Mutational analysis of an antibody Fv directed at a carrier domain-containing protein

A helical methionine, with phenylalanines and leucines nearby, marked the site addressed on a carrier domain-containing protein from Roseobacteraceae. The binder was an antibody Fv of 233 residues. All structures and outcomes described here came from calculation, and none was measured in the laboratory.

Target sequence: MADDVRDKVILIVQDTLRAESGRDDLLVAPEDSMDTVPEWDSLNFMRVFLSINEAFEITPDFDDAIHYTSVAKLTDFLREQVT

Starting Fv: VH: EVKLEESGGGLVQPGGSMKLSCATSGFDFSNSVMDWVRQSPEKGLEWVAEIAAPSFFSATYYAESVKGRFTISRDDSKRRVYLQMNTLRAEDTGIYYCTGPELTQFGLTYWGQGTLVTVSA VL: DVVMTQTPLSLPVSLGNQASISCRSSQSLQRPYFPSRLHWYLQKPGQSPKLLIYKVSNRYSGVPDRFSGSGSGTDFTLKISRVEAEDLGVYFCSQDSRSPLTFGSGTKLEIK

This is the structural model for those sequences.
């Protein structure tokens, strides 16, 4: 396991999308995004944003929402915000 | 001081329409998620609809029992939330509360006094 | 939907005594990296519900310390250590760990 931030991001996104969709078998991979995961849509975007902020103990800043559209973007953003 | 004041309730026949309004003040409405919750003796408290802040494209969510019949909307310049209710049924009878914000993970923090909707022939 | 089952539905109590209210969910409310989003509300006669406890055990602002919440998974409890007259009303649990948000049926706390 090479990437603690990425693995945490994947688990939180996956858990959030499962909780919102009822799809308990939904999987999220490191390459996934809003473009590749149907359940990761504009309706669930807010839920993912807020779930990540809570889990990483970040005060929500809506100017940062642009970084929350893929596992890769979110991982890069969070590595800069937390250590 | 936070205030949520619902209005627009009343008596309506089955199949009719009604629009509820919620006037808000005392909090950052434009960054808040807003909900409608209803209460009846038969079903107790029942979540109805939610609308996200404009930064989340004002995304809307509905209980299955009201999908296709109810529309939640918001007017950020007036700090108001609305619930347009169409094709009303007897089981929609209840007190409708405007609630929020949910952004802080505190559950439903603020509740208005409610407005009564009675759907009866 | 997650069904929230409260017991008892009616709870007669003498003032000054302890009250205990149970809330059980049809699915686990536990999620990775989050406390369960299980909340408690009090609705006094003629009023709208008011938040008491959020995320299982956290008292909302202004809520007396005689109120406490506990539990995990599917089983949750609200305790009132010394019931006062202002505590009478209907208590609701709710969850928003899973969509949609759902409420328990309520527990009426009333004088014995």
């Amino acid at each position: 396991m090479a990437d603690d931030v990425r693995d945490k991001v994947i688990l939180i996104v996956q858990d959030t999308l499962r909780a919102e969709s009822g799809r308990d078998d939904l999987l999220v991979a490191p390459e996934d995004s809003m473009d590749t995961v149907p359940e990761w849509d504009s309706l669930n975007f807010m839920r993912v944003f807020l779930s990540i902020n809570e889990a990483f103990e970040i005060t929500p800043d809506f100017d940062d929402a642009i970084h929350y559209t893929s596992v890769a973007k979110l991982t890069d953003f969070l590595r800069e915000q937390v250590t | 001081e936070v205030k949520l004041e619902e209005s627009g309730g009343g008596l309506v026949q089955p199949g009719g329409s009604m629009k509820l309004s919620c006037a808000t003040s005392g909090f950052d409405f434009s960054n808040s998620v807003m909900d409608w919750v209803r209460q009846s003796p038969e079903k107790g408290l029942e979540w109805v609809a939610e609308i996200a802040a404009p930064s989340f494209f004002s995304a809307t969510y509905y209980a299955e029992s009201v999908k296709g019949r109810f529309t939640i909307s918001r007017d950020d310049s007036k700090r108001r939330v609305y619930l347009q209710m169409n094709t009303l049924r007897a089981e929609d009878t209840g007190i409708y509360y405007c609630t929020g914000p949910e952004l802080t993970q505190f559950g439903l923090t603020y509740w208005g006094q409610g407005t009564l909707v009675t759907v009866s022939a | 939907d997650v069904v929230m089952t409260q017991t008892p539905l009616s709870l007669p109590v003498s003032l000054g005594n302890q009250a205990s209210i149970s809330c059980r969910s049809s699915q686990s409310l536990q999620r990775p990296y989050f406390p369960s989003r299980l909340h408690w509300y009090l609705q006094k006669p003629g009023q709208s519900p008011k938040l008491l406890i959020y995320k299982v055990s956290n008292r909302y602002s202004g809520v007396p310390d005689r109120f406490s919440g506990s539990g995990s998974g599917t089983d949750f409890t609200l305790k009132i250590s010394r019931v006062e007259a202002e505590d009478l009303g209907v208590y609701f649990c709710s969850q928003d760990s899973r969509s949609p948000l759902t409420f328990g049926s309520g527990t009426k706390l009333e004088i014995k």

Binder residues are prefixed HC (heavy chain) or LC (light chain) and numbered sequentially along each chain, not by an antibody convention. Residues without a prefix belong to the target. In the starting model, the HC covered that methionine, M46, along with L43, F45, F49, L50 and F62, and HC E50 formed a salt bridge with R47. The LC met the stretch from K8 to E20 and the helical surface at S51, E54 and A55. Each variant was built on the best design so far, the incumbent, and compared with it.

1. LC Y33R replaced a CDR-L1 tyrosine that lay against K8, L11 and I12. Predicted affinity was lower, and the starting design was kept. The variant could not be placed reliably on the target. A flexible cation was probably a poor substitute for a ring beside two aliphatic residues and a lysine.

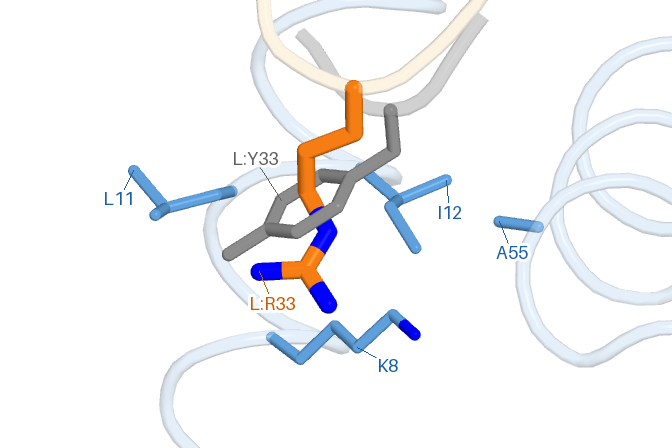
LC Y33R, laid onto the earlier design's pose beside K8, L11, I12 and A55, with the old side chain gray, the new one orange and target residues blue. Dashes in these pictures mark polar contacts in a single prediction; some don't hold up in repeat predictions, and the text doesn't count them.

2. HC F56V shortened the CDR-H2 residue that nestled among F45, M46, F49 and F62. The modelled interface deteriorated, and the mutation was dropped. No dependable binding mode emerged. Valine is also hydrophobic, so the likely deficit was the reach and flat surface with which phenylalanine engaged this largely aromatic cluster.

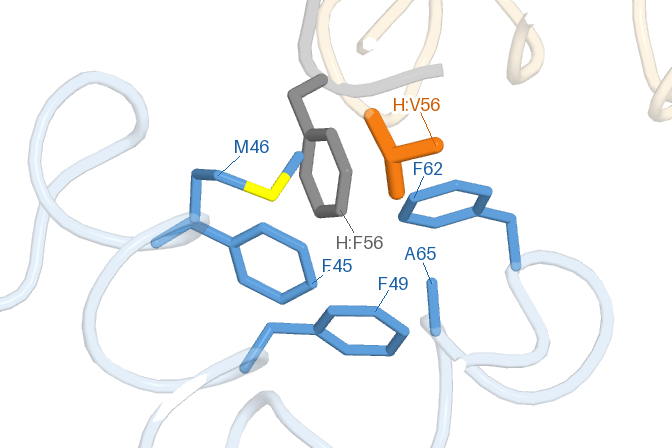
HC F56V with target residues F45, M46, F49, F62 and A65.

3. LC Y33K put lysine in place of the tyrosine contacting K8, L11 and I12. This variant was predicted to bind more weakly and was set aside. Its position on the target was uncertain. As with arginine, the ring's packing was presumably forfeited, and positive charge near K8 may have added a penalty.

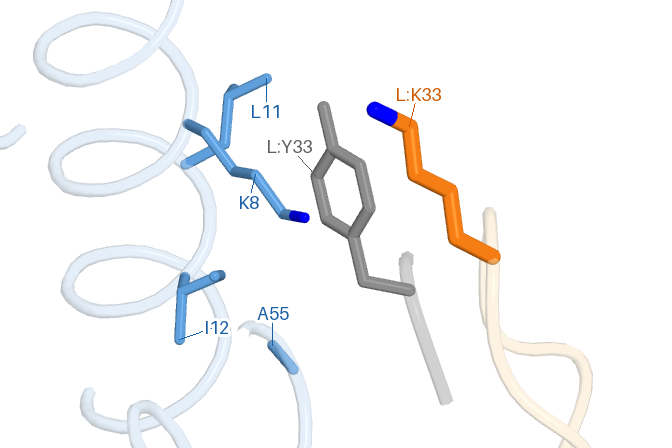
LC Y33K, superimposed on the earlier design's pose, with K8, L11, I12 and A55.

4. LC R31G removed a CDR-L1 side chain that rested against D15, formed a salt bridge with it and hydrogen-bonded to T16. Predicted affinity fell, leaving the incumbent in place. The model gave no trustworthy pose. Glycine can supply neither side-chain interaction, and it may also have loosened the loop.

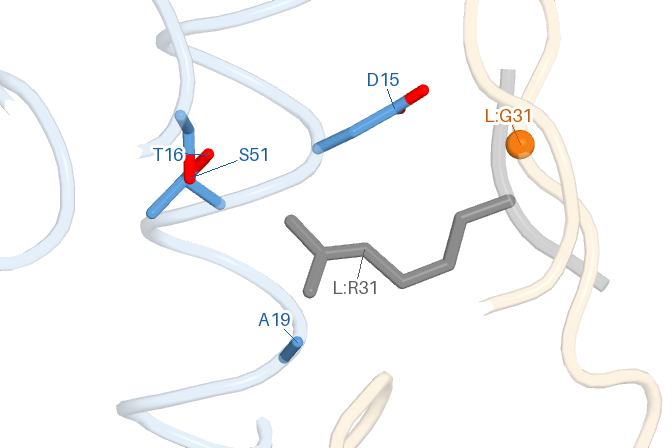
LC R31G with D15, T16, A19 and S51.

5. LC P32E exchanged a proline lying against D15 for glutamate. The modelled interface improved, and the variant became the incumbent. The new carboxylate sat close to that of D15, an arrangement that would ordinarily be repulsive, while LC R31 gained contact with A19. Removing the proline may have let the loop settle more favorably, but the contacts did not fully explain the gain.

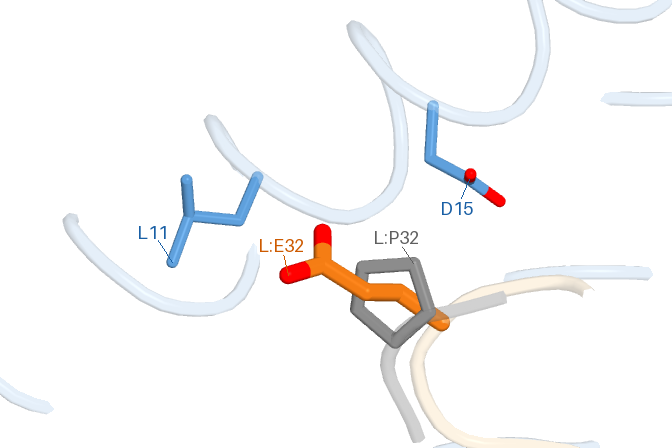
LC P32E with L11 and D15.

6. LC Y33S substituted a small polar residue for the tyrosine on K8, L11 and I12. Predicted affinity was lower than for the incumbent, which was retained. Again the complex could not be modelled with confidence. Serine keeps a hydroxyl and carries no charge, suggesting that loss of the ring's surface was the problem shared with the basic replacements.

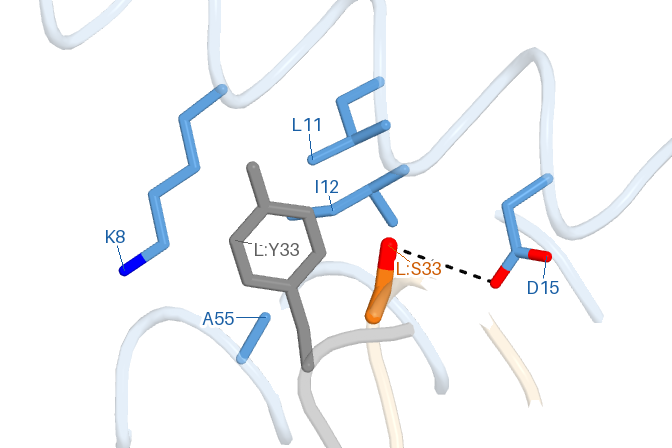
LC Y33S with K8, L11, I12, D15 and A55.

7. HC S32V altered a CDR-H1 serine that had no persistent contact with the target. The modelled interface was about as good as before, and the mutation was not adopted. The valine only grazed F62, and LC E32 came to rest against D15. The position seemed too peripheral for added hydrophobicity to matter.

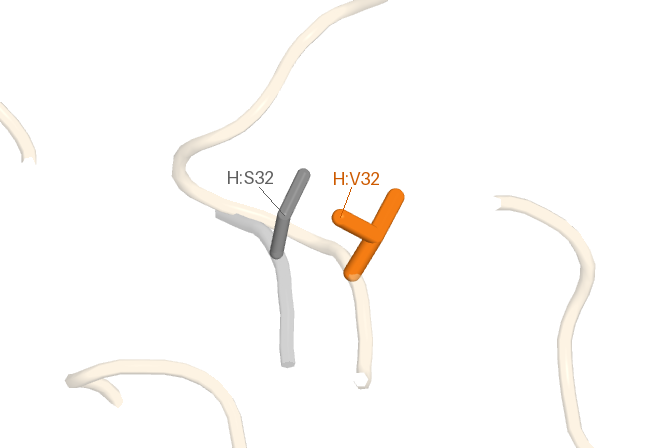
HC S32V, with no target residue near enough to be drawn.

8. LC Y33M offered K8, L11 and I12 a methionine instead of the tyrosine ring. The variant was predicted to bind more weakly and was discarded. It too lacked a reliable pose. Because methionine is sizeable and nonpolar, hydrophobicity alone appeared insufficient, and the rigid, flat shape of tyrosine was the likelier requirement.

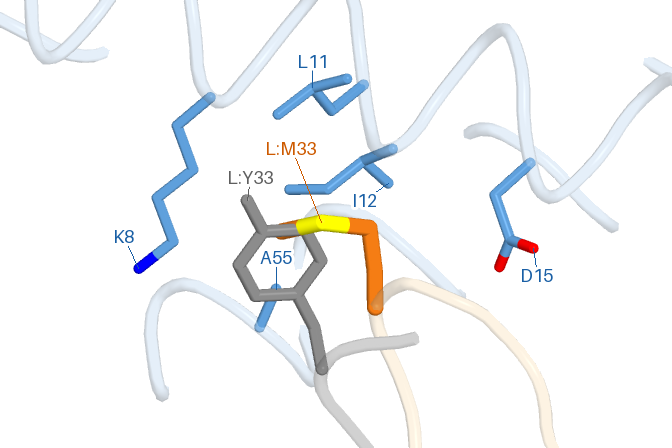
LC Y33M with K8, L11, I12, D15 and A55.

9. LC F34L changed a CDR-L1 phenylalanine that, in the incumbent, touched S51 and E54. Predicted affinity was much higher, and the mutation was carried forward alongside LC P32E. Leucine kept both contacts and also reached A55. Elsewhere, LC E32 packed against D15, while HC F57 lost contact with F45. A smaller, branched side chain may have fitted this helical surface more closely, although these modest shifts hardly accounted for the size of the gain.

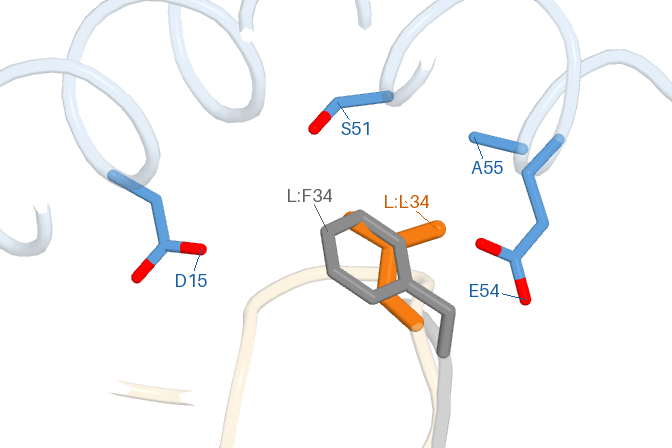
LC F34L with D15, S51, E54 and A55.

10. HC N31R lengthened a CDR-H1 residue that by this stage only brushed F62. Predicted affinity was essentially unchanged, so asparagine stayed. Arginine did lie against F62, but the added contact brought no evident benefit, perhaps because at the rim of the interface it barely repaid the cost of ordering a long side chain.

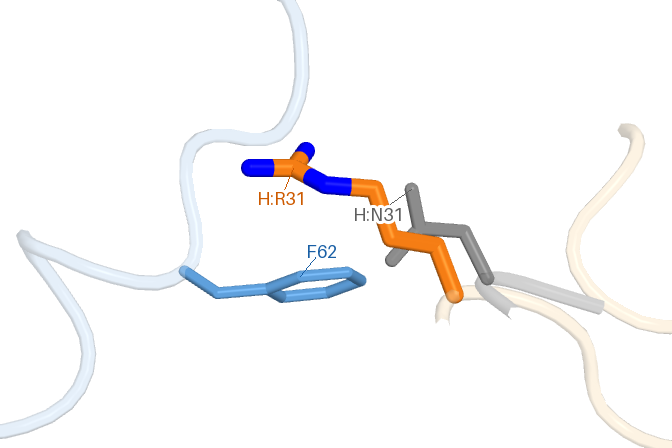
HC N31R with F62.

11. LC R37I replaced an arginine that had formed a salt bridge with E54 at the start but made only glancing contact with it in the incumbent. The modelled interface deteriorated, and arginine was kept. Isoleucine made no lasting target contact. LC R31 meanwhile gave up its interactions with D15 and T16 and hydrogen-bonded to S51 instead. The cost therefore appeared to be indirect, arising from a rearrangement within CDR-L1.

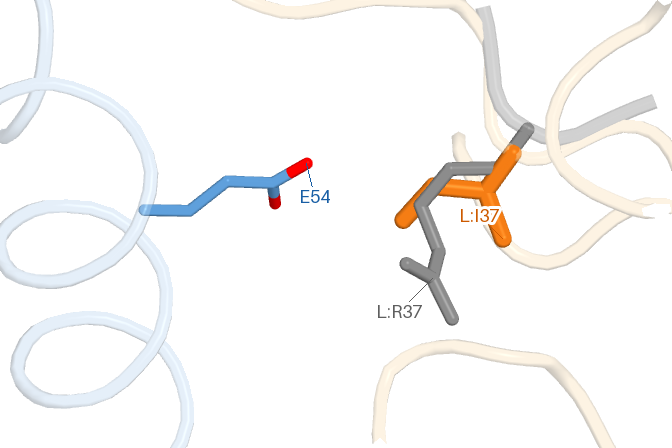
LC R37I with E54.

12. HC P101Q changed a CDR-H3 proline that had no stable contact with the target. The variant was predicted to bind more tightly and became the incumbent, now carrying three mutations. Glutamine did not engage the target either, but HC F56 gained contact with L50. Releasing the proline's backbone constraint may have adjusted how the HC sat on the hydrophobic patch, though the contacts offered no direct explanation.

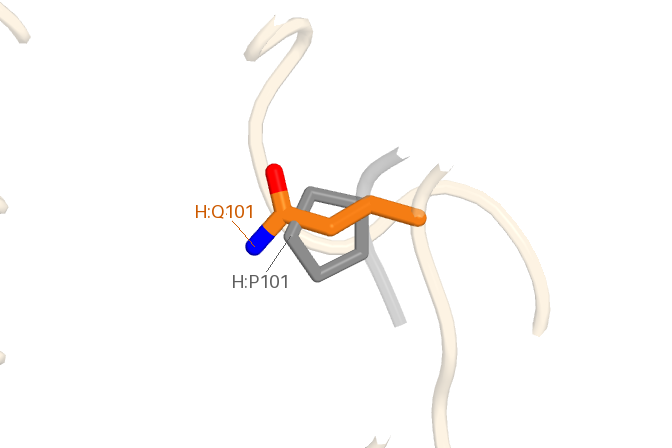
HC P101Q, with no target residue within drawing range.

13. LC R31T shortened the arginine that now lay against D15 and A19, with its salt bridge to D15 and hydrogen bond to T16 intact. Predicted affinity was lower, and the incumbent stood. Threonine retained only packing against D15. The salt bridge between HC E50 and R47, the contact of HC F56 with L50 and a backbone hydrogen bond between LC E32 and D15 were also lost, and LC R37 came close to the similarly charged R47. The long cation thus seemed to help position both chains.

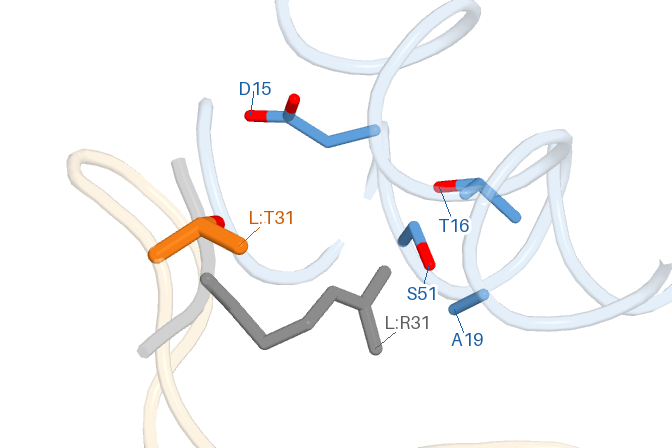
LC R31T with D15, T16, A19 and S51.

14. HC N31F introduced a ring in place of an asparagine that no longer touched the target consistently. The modelled interface neither improved nor deteriorated appreciably, and the mutation was not kept. Phenylalanine likewise found no steady partner. Together with the arginine variant, this suggested a tolerant position that contributed little.

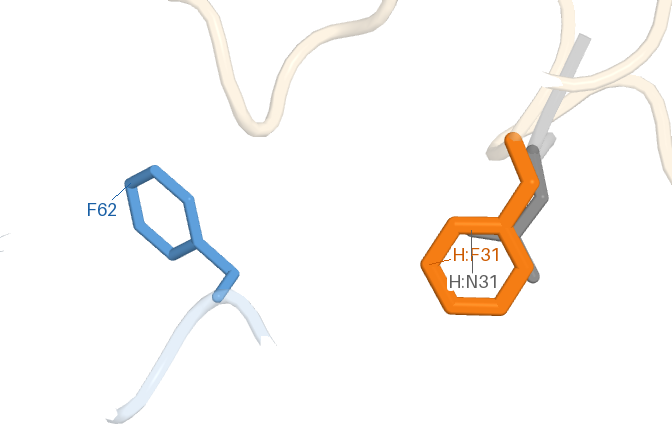
HC N31F with F62.

15. LC K55Y replaced the CDR-L2 lysine that formed a salt bridge with E54. The variant was predicted to bind more weakly and was not pursued. Tyrosine lay against E54 and hydrogen-bonded to it, while HC F56 lost contact with L50. A neutral donor apparently did not make up for the positive charge opposite this glutamate.

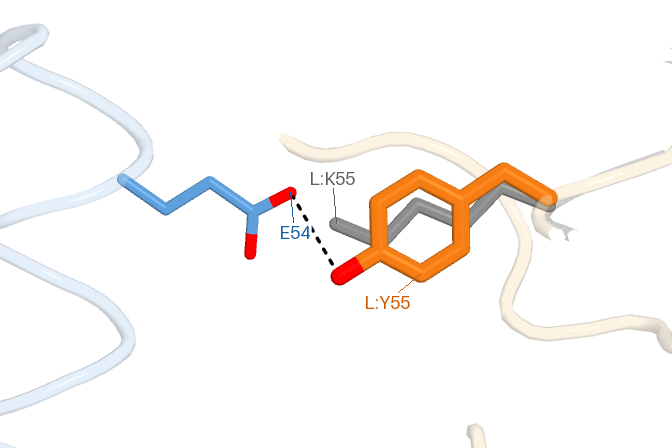
LC K55Y with E54.

16. LC R31L placed a nonpolar side chain where arginine engaged D15, T16 and A19. Predicted affinity was much lower, and the incumbent was retained. Leucine scarcely reached D15, and LC E32 no longer packed against that residue. Like glycine and threonine, leucine could not pair with the carboxylate, and its hydrocarbon bulk was probably ill suited to this polar spot.

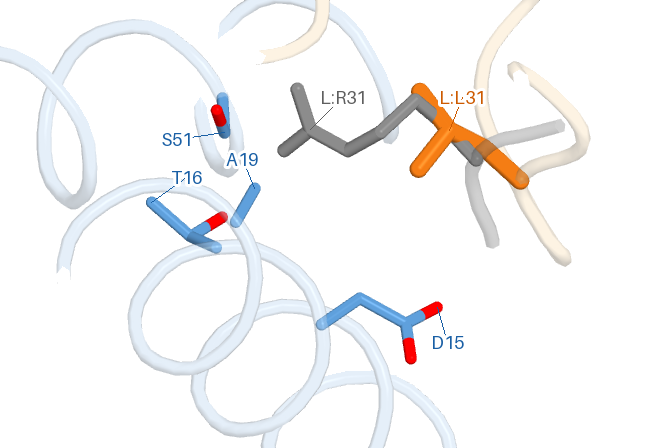
LC R31L with D15, T16, A19 and S51.

The best design overall was LC P32E + LC F34L + HC P101Q. Its interface was modelled with confidence, and its predicted affinity was much higher than that of the starting Fv.

Final Fv: VH: EVKLEESGGGLVQPGGSMKLSCATSGFDFSNSVMDWVRQSPEKGLEWVAEIAAPSFFSATYYAESVKGRFTISRDDSKRRVYLQMNTLRAEDTGIYYCTGQELTQFGLTYWGQGTLVTVSA VL: DVVMTQTPLSLPVSLGNQASISCRSSQSLQREYLPSRLHWYLQKPGQSPKLLIYKVSNRYSGVPDRFSGSGSGTDFTLKISRVEAEDLGVYFCSQDSRSPLTFGSGTKLEIK

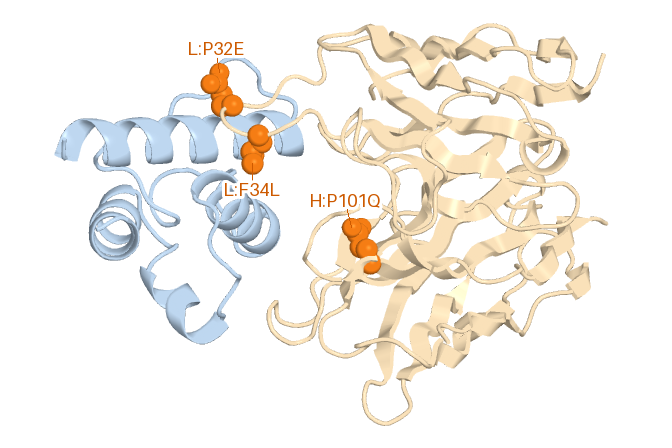
The whole final complex, with the target pale blue, the binder pale orange and the side chains that differ from the start as orange spheres.

The predictions favored a large aromatic residue at HC 56, packed among F45, M46, F49 and L50, and tyrosine at LC 33 against K8, L11 and I12, although no other ring was tried at either position. Opposite the target's acidic residues they favored long cations: arginine at LC 31 for D15 and T16, and lysine at LC 55 for E54. Arginine was also preferred at LC 37, apparently for its effect on the loop. The surface at S51, E54 and A55 suited leucine much better than phenylalanine at LC 34, and glutamate at LC 32 and glutamine at HC 101 were each preferred to proline. The salt bridge from HC E50 to R47 and the backbone hydrogen bonds from HC Y61 to L43 and LC S99 to A19 were present in both starting and final models but were not tested by mutation. Larger side chains at HC 31 and HC 32 offered no predicted gain. The changes to avoid, according to the models, were removing the rings at HC 56 or LC 33 and neutralizing the basic residues near D15 and E54.